The target is a glycosyltransferase family 2 protein from Bacillota.

Target sequence: MIDISIIVPIYNLENKLSKCIESLLSQTFKNIEIILVNDGSKDNSLKICRYYQNIDKRIIVIDISNSGVEKARLKGLEKSCGEYVMYVDGDDWLSNSACELLYNNLKETNADIVIGNYSRVIGKKGLIKKIIEKLPIVL

Starting minibinder: MKEKIIFDGKNYKLYYPYFGGRAFLMSKETAKYLRIVIDKDTISIVNLKNKEEKRAKKNLEEMRKNKGLEFIVSLLKELGFKVAVVKLQ

Folding the sequences together gives this model.
């Protein structure tokens, strides 16, 4: 049984999508499915989705006409088979242990929703990482 | 100008800043009943579980002046969701 369905809405992300997908494929938490929802992209995003689908069987590609991020997420949710779902935007990426940390925290706290909060720093490629440190840990 | 979720996908970035572009993990059951609607002056979070739509509206301009993630967590708690935040590496 699949534990986590990761739902990724995609619109015109040809320059960012590969990093996102590869960060999901490299998670320490292995029992996942990755649902890529191509929301009518006009660039090479769909070709990138199909490339990764061909090399990793955990990847499912849904190709729809452009309908907006909320409908793209809903299409992914409808297709999902996981007990839990995670939304990840296709222009973002996850640290290697993110799924494992989120899953364990959700099980321990019995929260309805667990949110991953990153410490980010400016990297070599000019990527700006935001530090969000003062949120409640658990209520 | 209206800042809302629209069919042409133009509002993808608006959603990102308010959730910090972070992973949200929830049960599939929770995901079925959680809706987020963004209008220019408000963010509405809707809990559909109890067969009526309840809306928690906050001033969007105030949201932009405050830390967006703390604001969204507050809205989720107002609607009765139990929310936890985990520091990722």
């Amino acid at each position: 049984m699949i534990d986590i369905s990761i739902i990724v809405p995609i619109y015109n992300l040809e320059n960012k999508l590969s990093k996102c997908i590869e960060s999901l494929l490299s998670q320490t938490f292995k029992n996942i499915e990755i649902i890529l929802v191509n929301d009518g992209s006009k660039d090479n995003s769909l070709k990138i989705c199909r490339y990764y689908q061909n090399i990793d069987k955990r990847i499912i590609v849904i190709d729809i006409s452009n309908s907006g991020v909320e409908k793209a997420r809903l299409k992914g949710l409808e297709k999902s088979c996981g007990e839990y779902v995670m939304y990840v935007d296709g222009d973002d990426w996850l640290s290697n242990s993110a799924c494992e940390l989120l899953y364990n925290n959700l099980k321990e706290t019995n929260a309805d929703i667990v949110i991953g909060n990153y410490s980010r720093v400016i990297g070599k490629k000019g990527l700006i990482k935001k530090i969000i440190e003062k949120l409640p840990i658990v209520l | 100008m209206k800042e809302k979720i629209i069919f042409d996908g133009k509002n993808y970035k608006l959603y990102y800043p308010y959730f910090g572009g972070r992973a949200f993990l929830m049960s599939k059951e929770t995901a079925k009943y959680l809706r987020i609607v963004i209008d220019k002056d408000t963010i509405s979070i809707v809990n559909l579980k109890n067969k009526e739509e309840k809306r928690a509206k906050k001033n969007l301009e105030e949201m932009r002046k405050n830390k967006g993630l703390e604001f969204i967590v507050s809205l989720l708690k107002e609607l009765g969701f139990k929310v936890a935040v985990v520091k990722l590496q």

All structures and binding outcomes here are predictions, with no measured affinities behind them.

## Variant 1: L25R, K77M, V83T

Predicted affinity falls sharply with L25R, K77M and V83T, and no reliable pose emerges. In the starting design, binder L25 sits on a strand, nestled against the target's I4, M86, L102, Y103 and L106. Arginine probably suits this hydrophobic pocket poorly, but the edits are not separated: V83T also adds polarity beside target I115, while binder K77 had no steady partner.

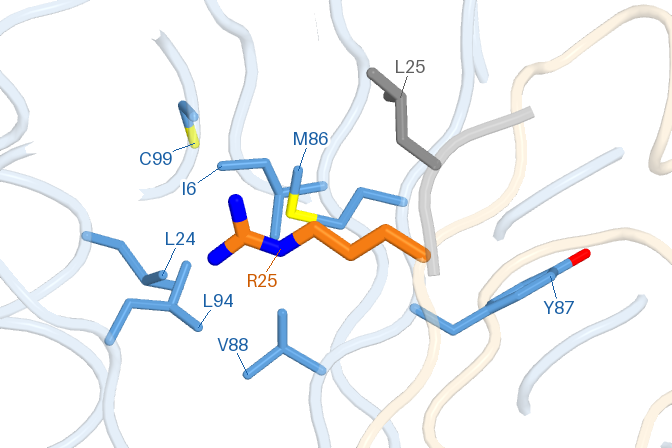
L25R on the earlier pose near target M86, Y87 and L94, with the old side chain gray, the new one orange and target residues blue. Throughout, dashed lines are the polar contacts of just the one model drawn; the text counts only contacts that most of the models share.

## Variant 2: L34D

L34D alone is predicted to be strongly deleterious, leaving the complex uncertain. This strand leucine only grazes target I113, so lost contact explains little. Aspartate, charged and a poor strand former, may instead disturb the binder's own fold.

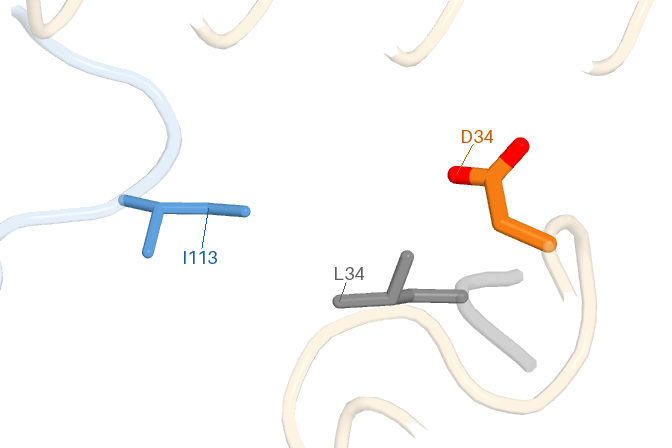
L34D on the earlier pose beside target I113.

## Variant 3: R22Y

With R22Y, computed binding goes down steeply. Binder R22 lies against target G116, on the strand that also carries L25, and the tyrosine variant has no dependable pose. A rigid, uncharged ring may fit here less well than a flexible arginine.

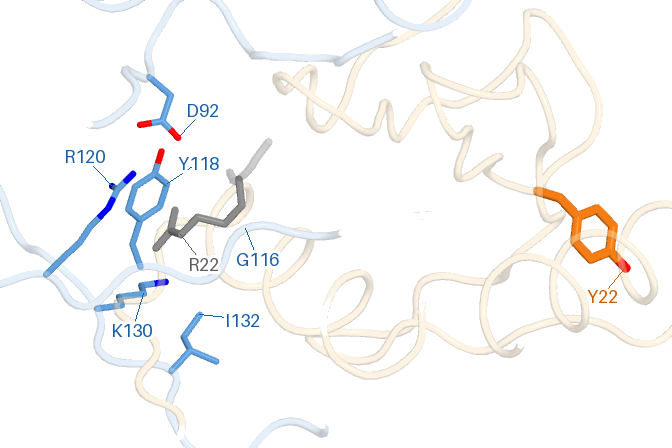
R22Y on the earlier pose near target D92, G116, Y118 and R120.

## Variant 4: Y12N, A31P, V73I

Together, Y12N, A31P and V73I are predicted to be neutral, and are not kept. The first-helix tyrosine hydrogen-bonded to target D39 and touched Y11, G68 and V69; the shorter asparagine holds none of these. As the pose shifts, binder P31 adds target V85 to its L77 contact, and binder I73 presses more firmly on target I115. These hydrophobic gains may offset the loss.

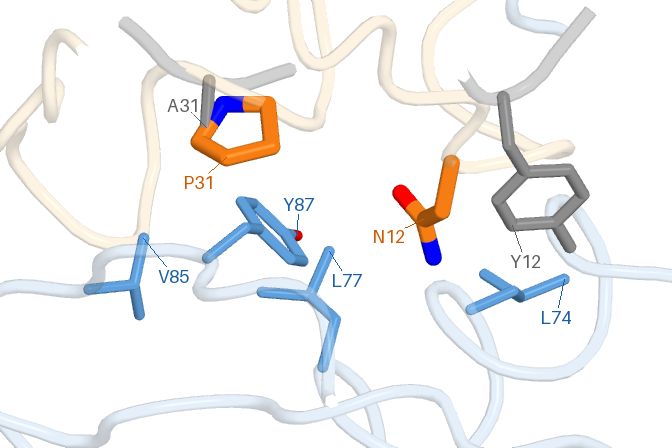
Y12N and A31P, with the old binder laid onto the new pose, near target L74, L77, V85 and Y87.

## Variant 5: L25Y

L25Y ranks far lower. Tyrosine keeps leucine's pocket partners and its backbone hydrogen bond to target V114, and even reaches target Y84. But the pose moves, and binder Y16 loses its hydrogen bond to target R120. The pocket seems to prefer a smaller, wholly nonpolar side chain, however many neighbours a larger one touches.

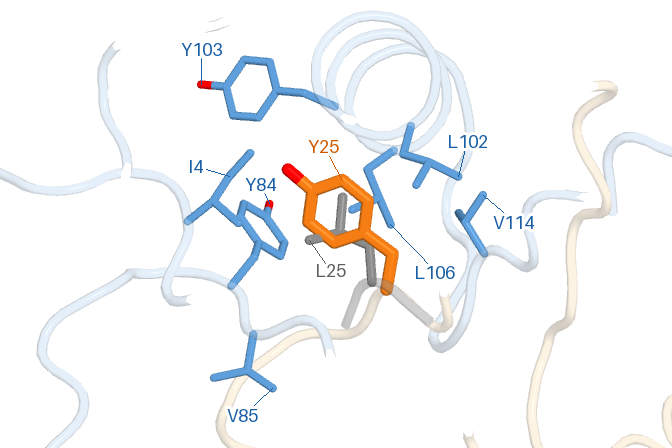
L25Y among target I4, Y84, L102, Y103, L106 and V114.

## Variant 6: F81K

Predicted binding is much weaker with F81K, and the binder can no longer be placed with confidence. The loop phenylalanine rested against target D112 and I113. Lysine might seem a good partner for that aspartate, but the ring's broad nonpolar face apparently matters more.

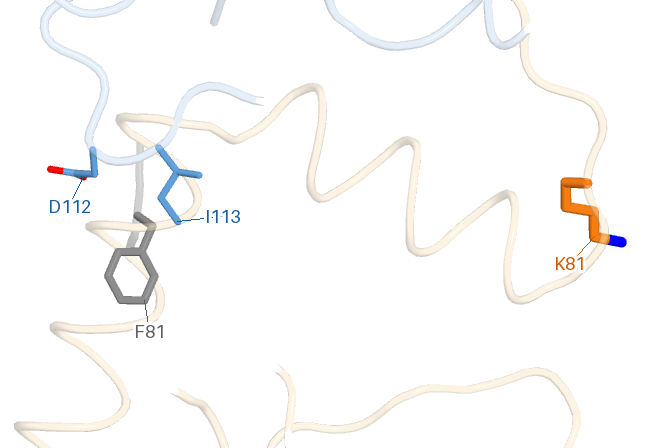
F81K on the earlier pose beside target D112 and I113.

## Variant 7: K65E

K65E is predicted to be beneficial and enters the working design. Neither residue at this position in the binder's third helix steadily touches the target. The pose shifts, bringing binder L25 against target Y84 and binder V86 against target L102, while hydrogen bonds to target R120 and Y87 disappear. The neutral variant 4 shows these changes too, so they do not explain the gain; the charge reversal may act indirectly.

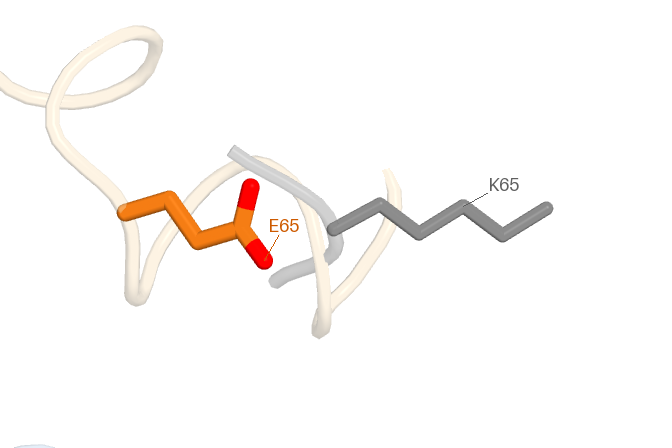
K65E, with the old binder laid onto the new pose and no target residue close enough to draw.

## Variant 8: Y15F, Y18N, V83E

Y15F, Y18N and V83E send computed binding far down, with no trustworthy pose. In the binder's first helix, Y15 had no steady partner and Y18 hydrogen-bonded to target D92. V83E puts a charge where a strand valine met the target's nonpolar I115, a plausible but unisolated cause.

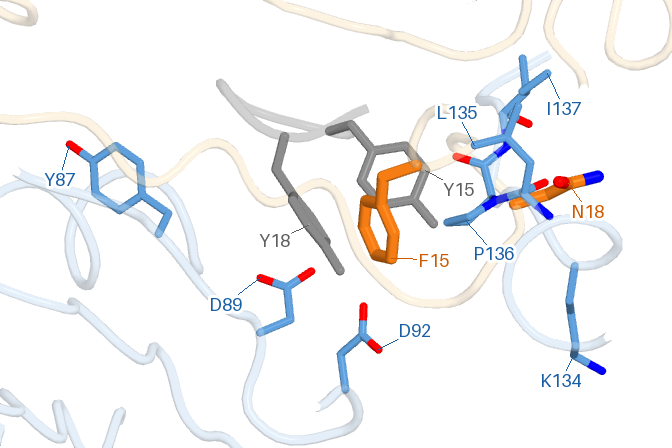
Y15F and Y18N on the earlier pose near target Y87, D89, D92 and L135.

## Variant 9: A23P, L76G, V86M

The combination of A23P, L76G and V86M ranks much lower. Binder A23 made a backbone hydrogen bond with target G116, which is lost with proline, a residue lacking an amide hydrogen. Glycine at helix position 76 gives up leucine's contact with target I113. Binder M86 keeps valine's side-chain partners but loses the backbone bond to target N117. Pairing between binder and target strands thus frays on both sides of G116.

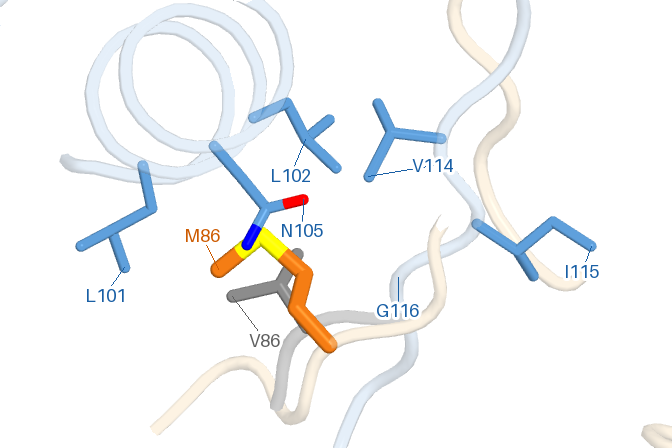
V86M beside target L101, L102, N105, V114 and I115.

## Variant 10: K67A

Predicted affinity is essentially unchanged by K67A, which is left behind. Neither lysine nor alanine engages the target from this spot in the fourth helix, so the side chain seems dispensable.

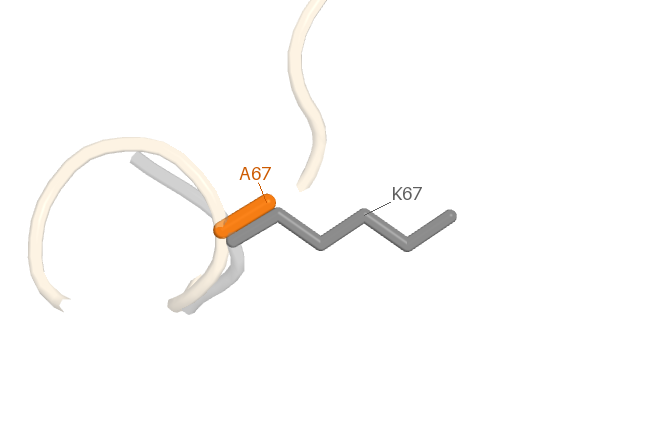
K67A, with no target residue near enough to draw.

## Variant 11: L25P, V85A, L88N

With L25P, V85A and L88N, predicted affinity falls a long way. Proline stays in the pocket but no longer reaches target I4, Y84 or Y103. Near the binder's end, L88 lay against target A98, L101, G116 and Y118; the polar asparagine touches only N117 and loses the backbone bond to it. Binder A85 trades valine's glancing contacts for target L139. Weakening both leucine anchors probably accounts for the drop.

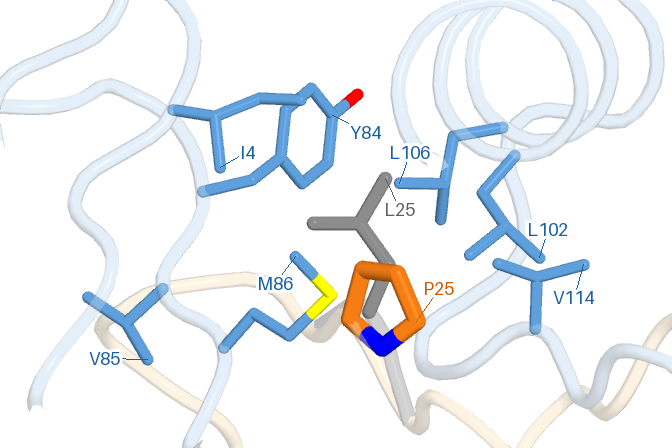
L25P among target I4, M86, L102, L106 and V114.

## Variant 12: R64Q, L69A, K87R

Predicted binding is weaker with R64Q, L69A and K87R. Binder Q64 loses arginine's contact with target E133, and binder R87 merely brushes target S119, where lysine sat firmly. In the fourth helix, L69 covered target I115 and N117, whereas the short alanine only skims N117.

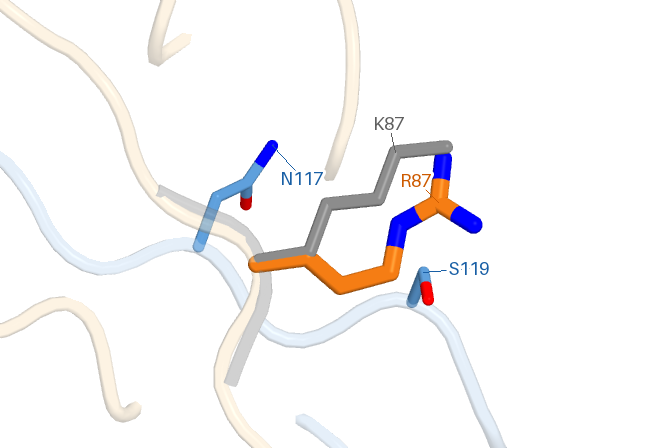
K87R beside target N117 and S119.

## Variant 13: L34I, L76H, L88K

L34I, L76H and L88K are predicted to be severely deleterious as a set. Binder I34 still grazes target I113, and binder H76 still leans on it, though with a more polar surface. The clearest change is at binder position 88, where lysine loses all of leucine's steady contacts. As with asparagine, a polar group seems ill suited to the patch around target A98 and Y118.

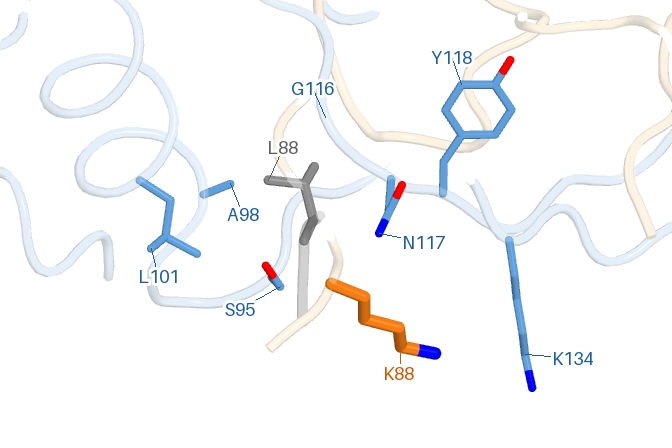
L88K near target A98, L101, G116, N117 and Y118.

## Variant 14: L14V, R64Q, K87R

L14V, R64Q and K87R rank level with the working design and are not adopted. The first-helix edit swaps a faint contact with target R73 for one with E70. The other two loosen the same contacts as in variant 12, so L69A probably caused that decline, unless L14V compensates here.

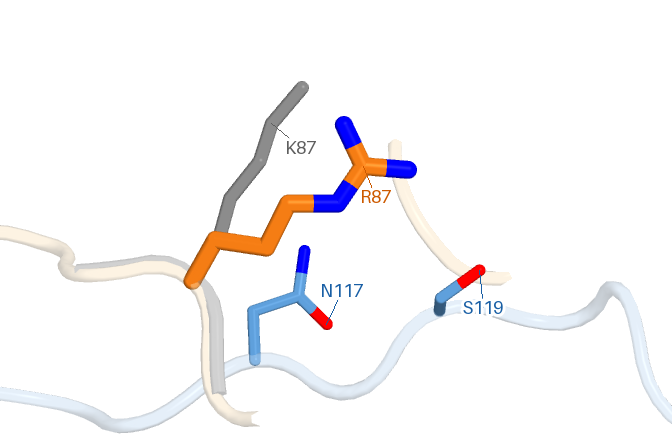
K87R near target N117 and S119.

## Variant 15: P17G, Y18F, N66G

Predicted affinity rises with P17G, Y18F and N66G, and all three join K65E in the working design. Locally, contacts are lost: binder G17 no longer meets target Y87, and binder F18 lacks the hydroxyl that bonded to target D92. Loop residue 66 exchanges a light touch on target N117 for one on I131. In the shifted pose, however, binder F7 settles against target S67 and G68 and hydrogen-bonds through its backbone to the target's N66. Flexible glycines may allow this reseating, though no single edit can be credited.

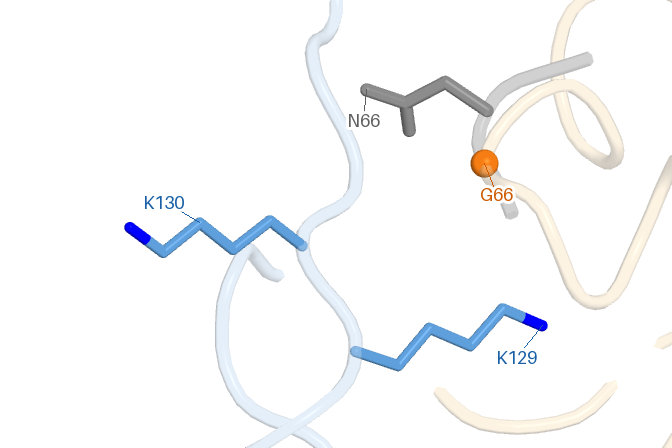
N66G, with the old binder laid onto the new pose, near target K129 and K130.

## Variant 16: R22F, A23V, F24Y

Computed binding goes down with R22F, A23V and F24Y, neighbours on the binder's first strand. Phenylalanine cannot keep arginine's hydrogen bond to target N117, making this another unfavorable variant with a ring at position 22. Valine adds contact with target L94, but tyrosine loses the backbone bond to target Y87. Binder F7 also leaves its loop contacts, so the extra nonpolar bulk seems a poor trade.

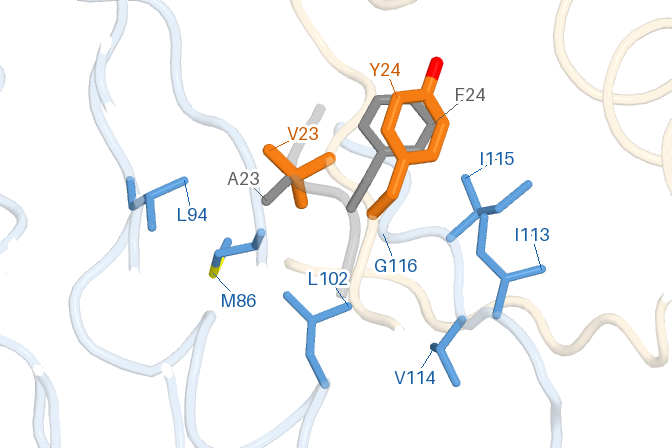
A23V and F24Y near target M86, L94, I113, I115 and G116.

## Variant 17: V37S, L69M, V86L

V37S, L69M and V86L rank well below the working design, a large loss. Strand residue S37 gives up valine's faint contact with target E70. Binder M69 retains target I115 but not N117 or E133, and binder L86 trades target L102 for L101. Binder F7 and F24 also lose backbone hydrogen bonds. Even conservative hydrophobic swaps may unseat a close fit, although the serine could contribute.

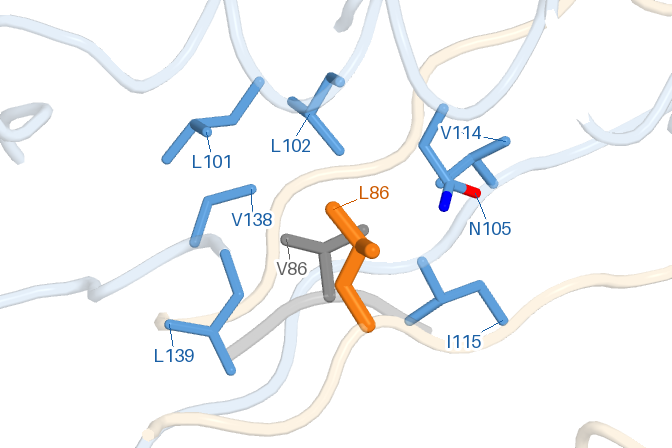
V86L beside target L101, L102, N105 and V114.

## What the predictions favor

The best design overall is variant 15, which carries P17G, Y18F, K65E and N66G and ranks higher than the start.

Final sequence: MKEKIIFDGKNYKLYYGFFGGRAFLMSKETAKYLRIVIDKDTISIVNLKNKEEKRAKKNLEEMREGKGLEFIVSLLKELGFKVAVVKLQ

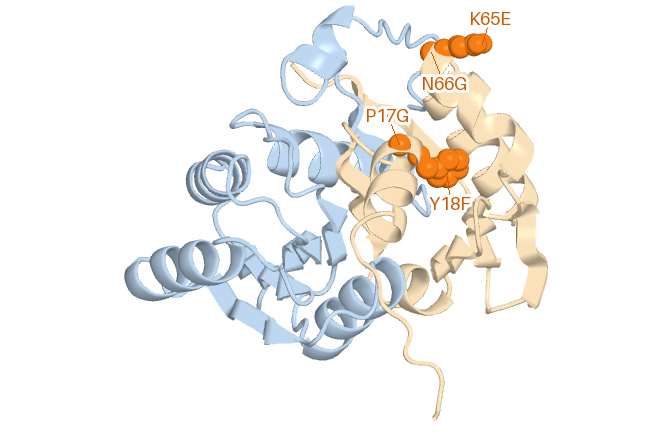
The final complex, with the target pale blue, the binder pale orange and side chains that differ from the start as orange spheres.

The predictions favor a binder whose strands, around positions 23–26 and 82–88, pair through their backbones with target V85–Y87 and D112–Y118. They favor leucine at 25 for the I4, M86, L102, Y103 and L106 pocket, phenylalanine at 81 against I113, and arginine at 22 near N117. Evidence from combined edits also supports leucines at 69, 76 and 88 and compact valines at 83 and 86, covering the target's nonpolar surface from I113 to Y118 and its helix around L102. Binder F7 on the target's N66–G68 loop accompanies the best pose, while binder positions 64, 67 and 87 appear tolerant.

The changes to avoid are charge or polarity at the hydrophobic anchors and at binder L34, rings at 22 or 25, and proline in the pairing strands. The predicted gains come from edits outside these anchors, with the core left intact.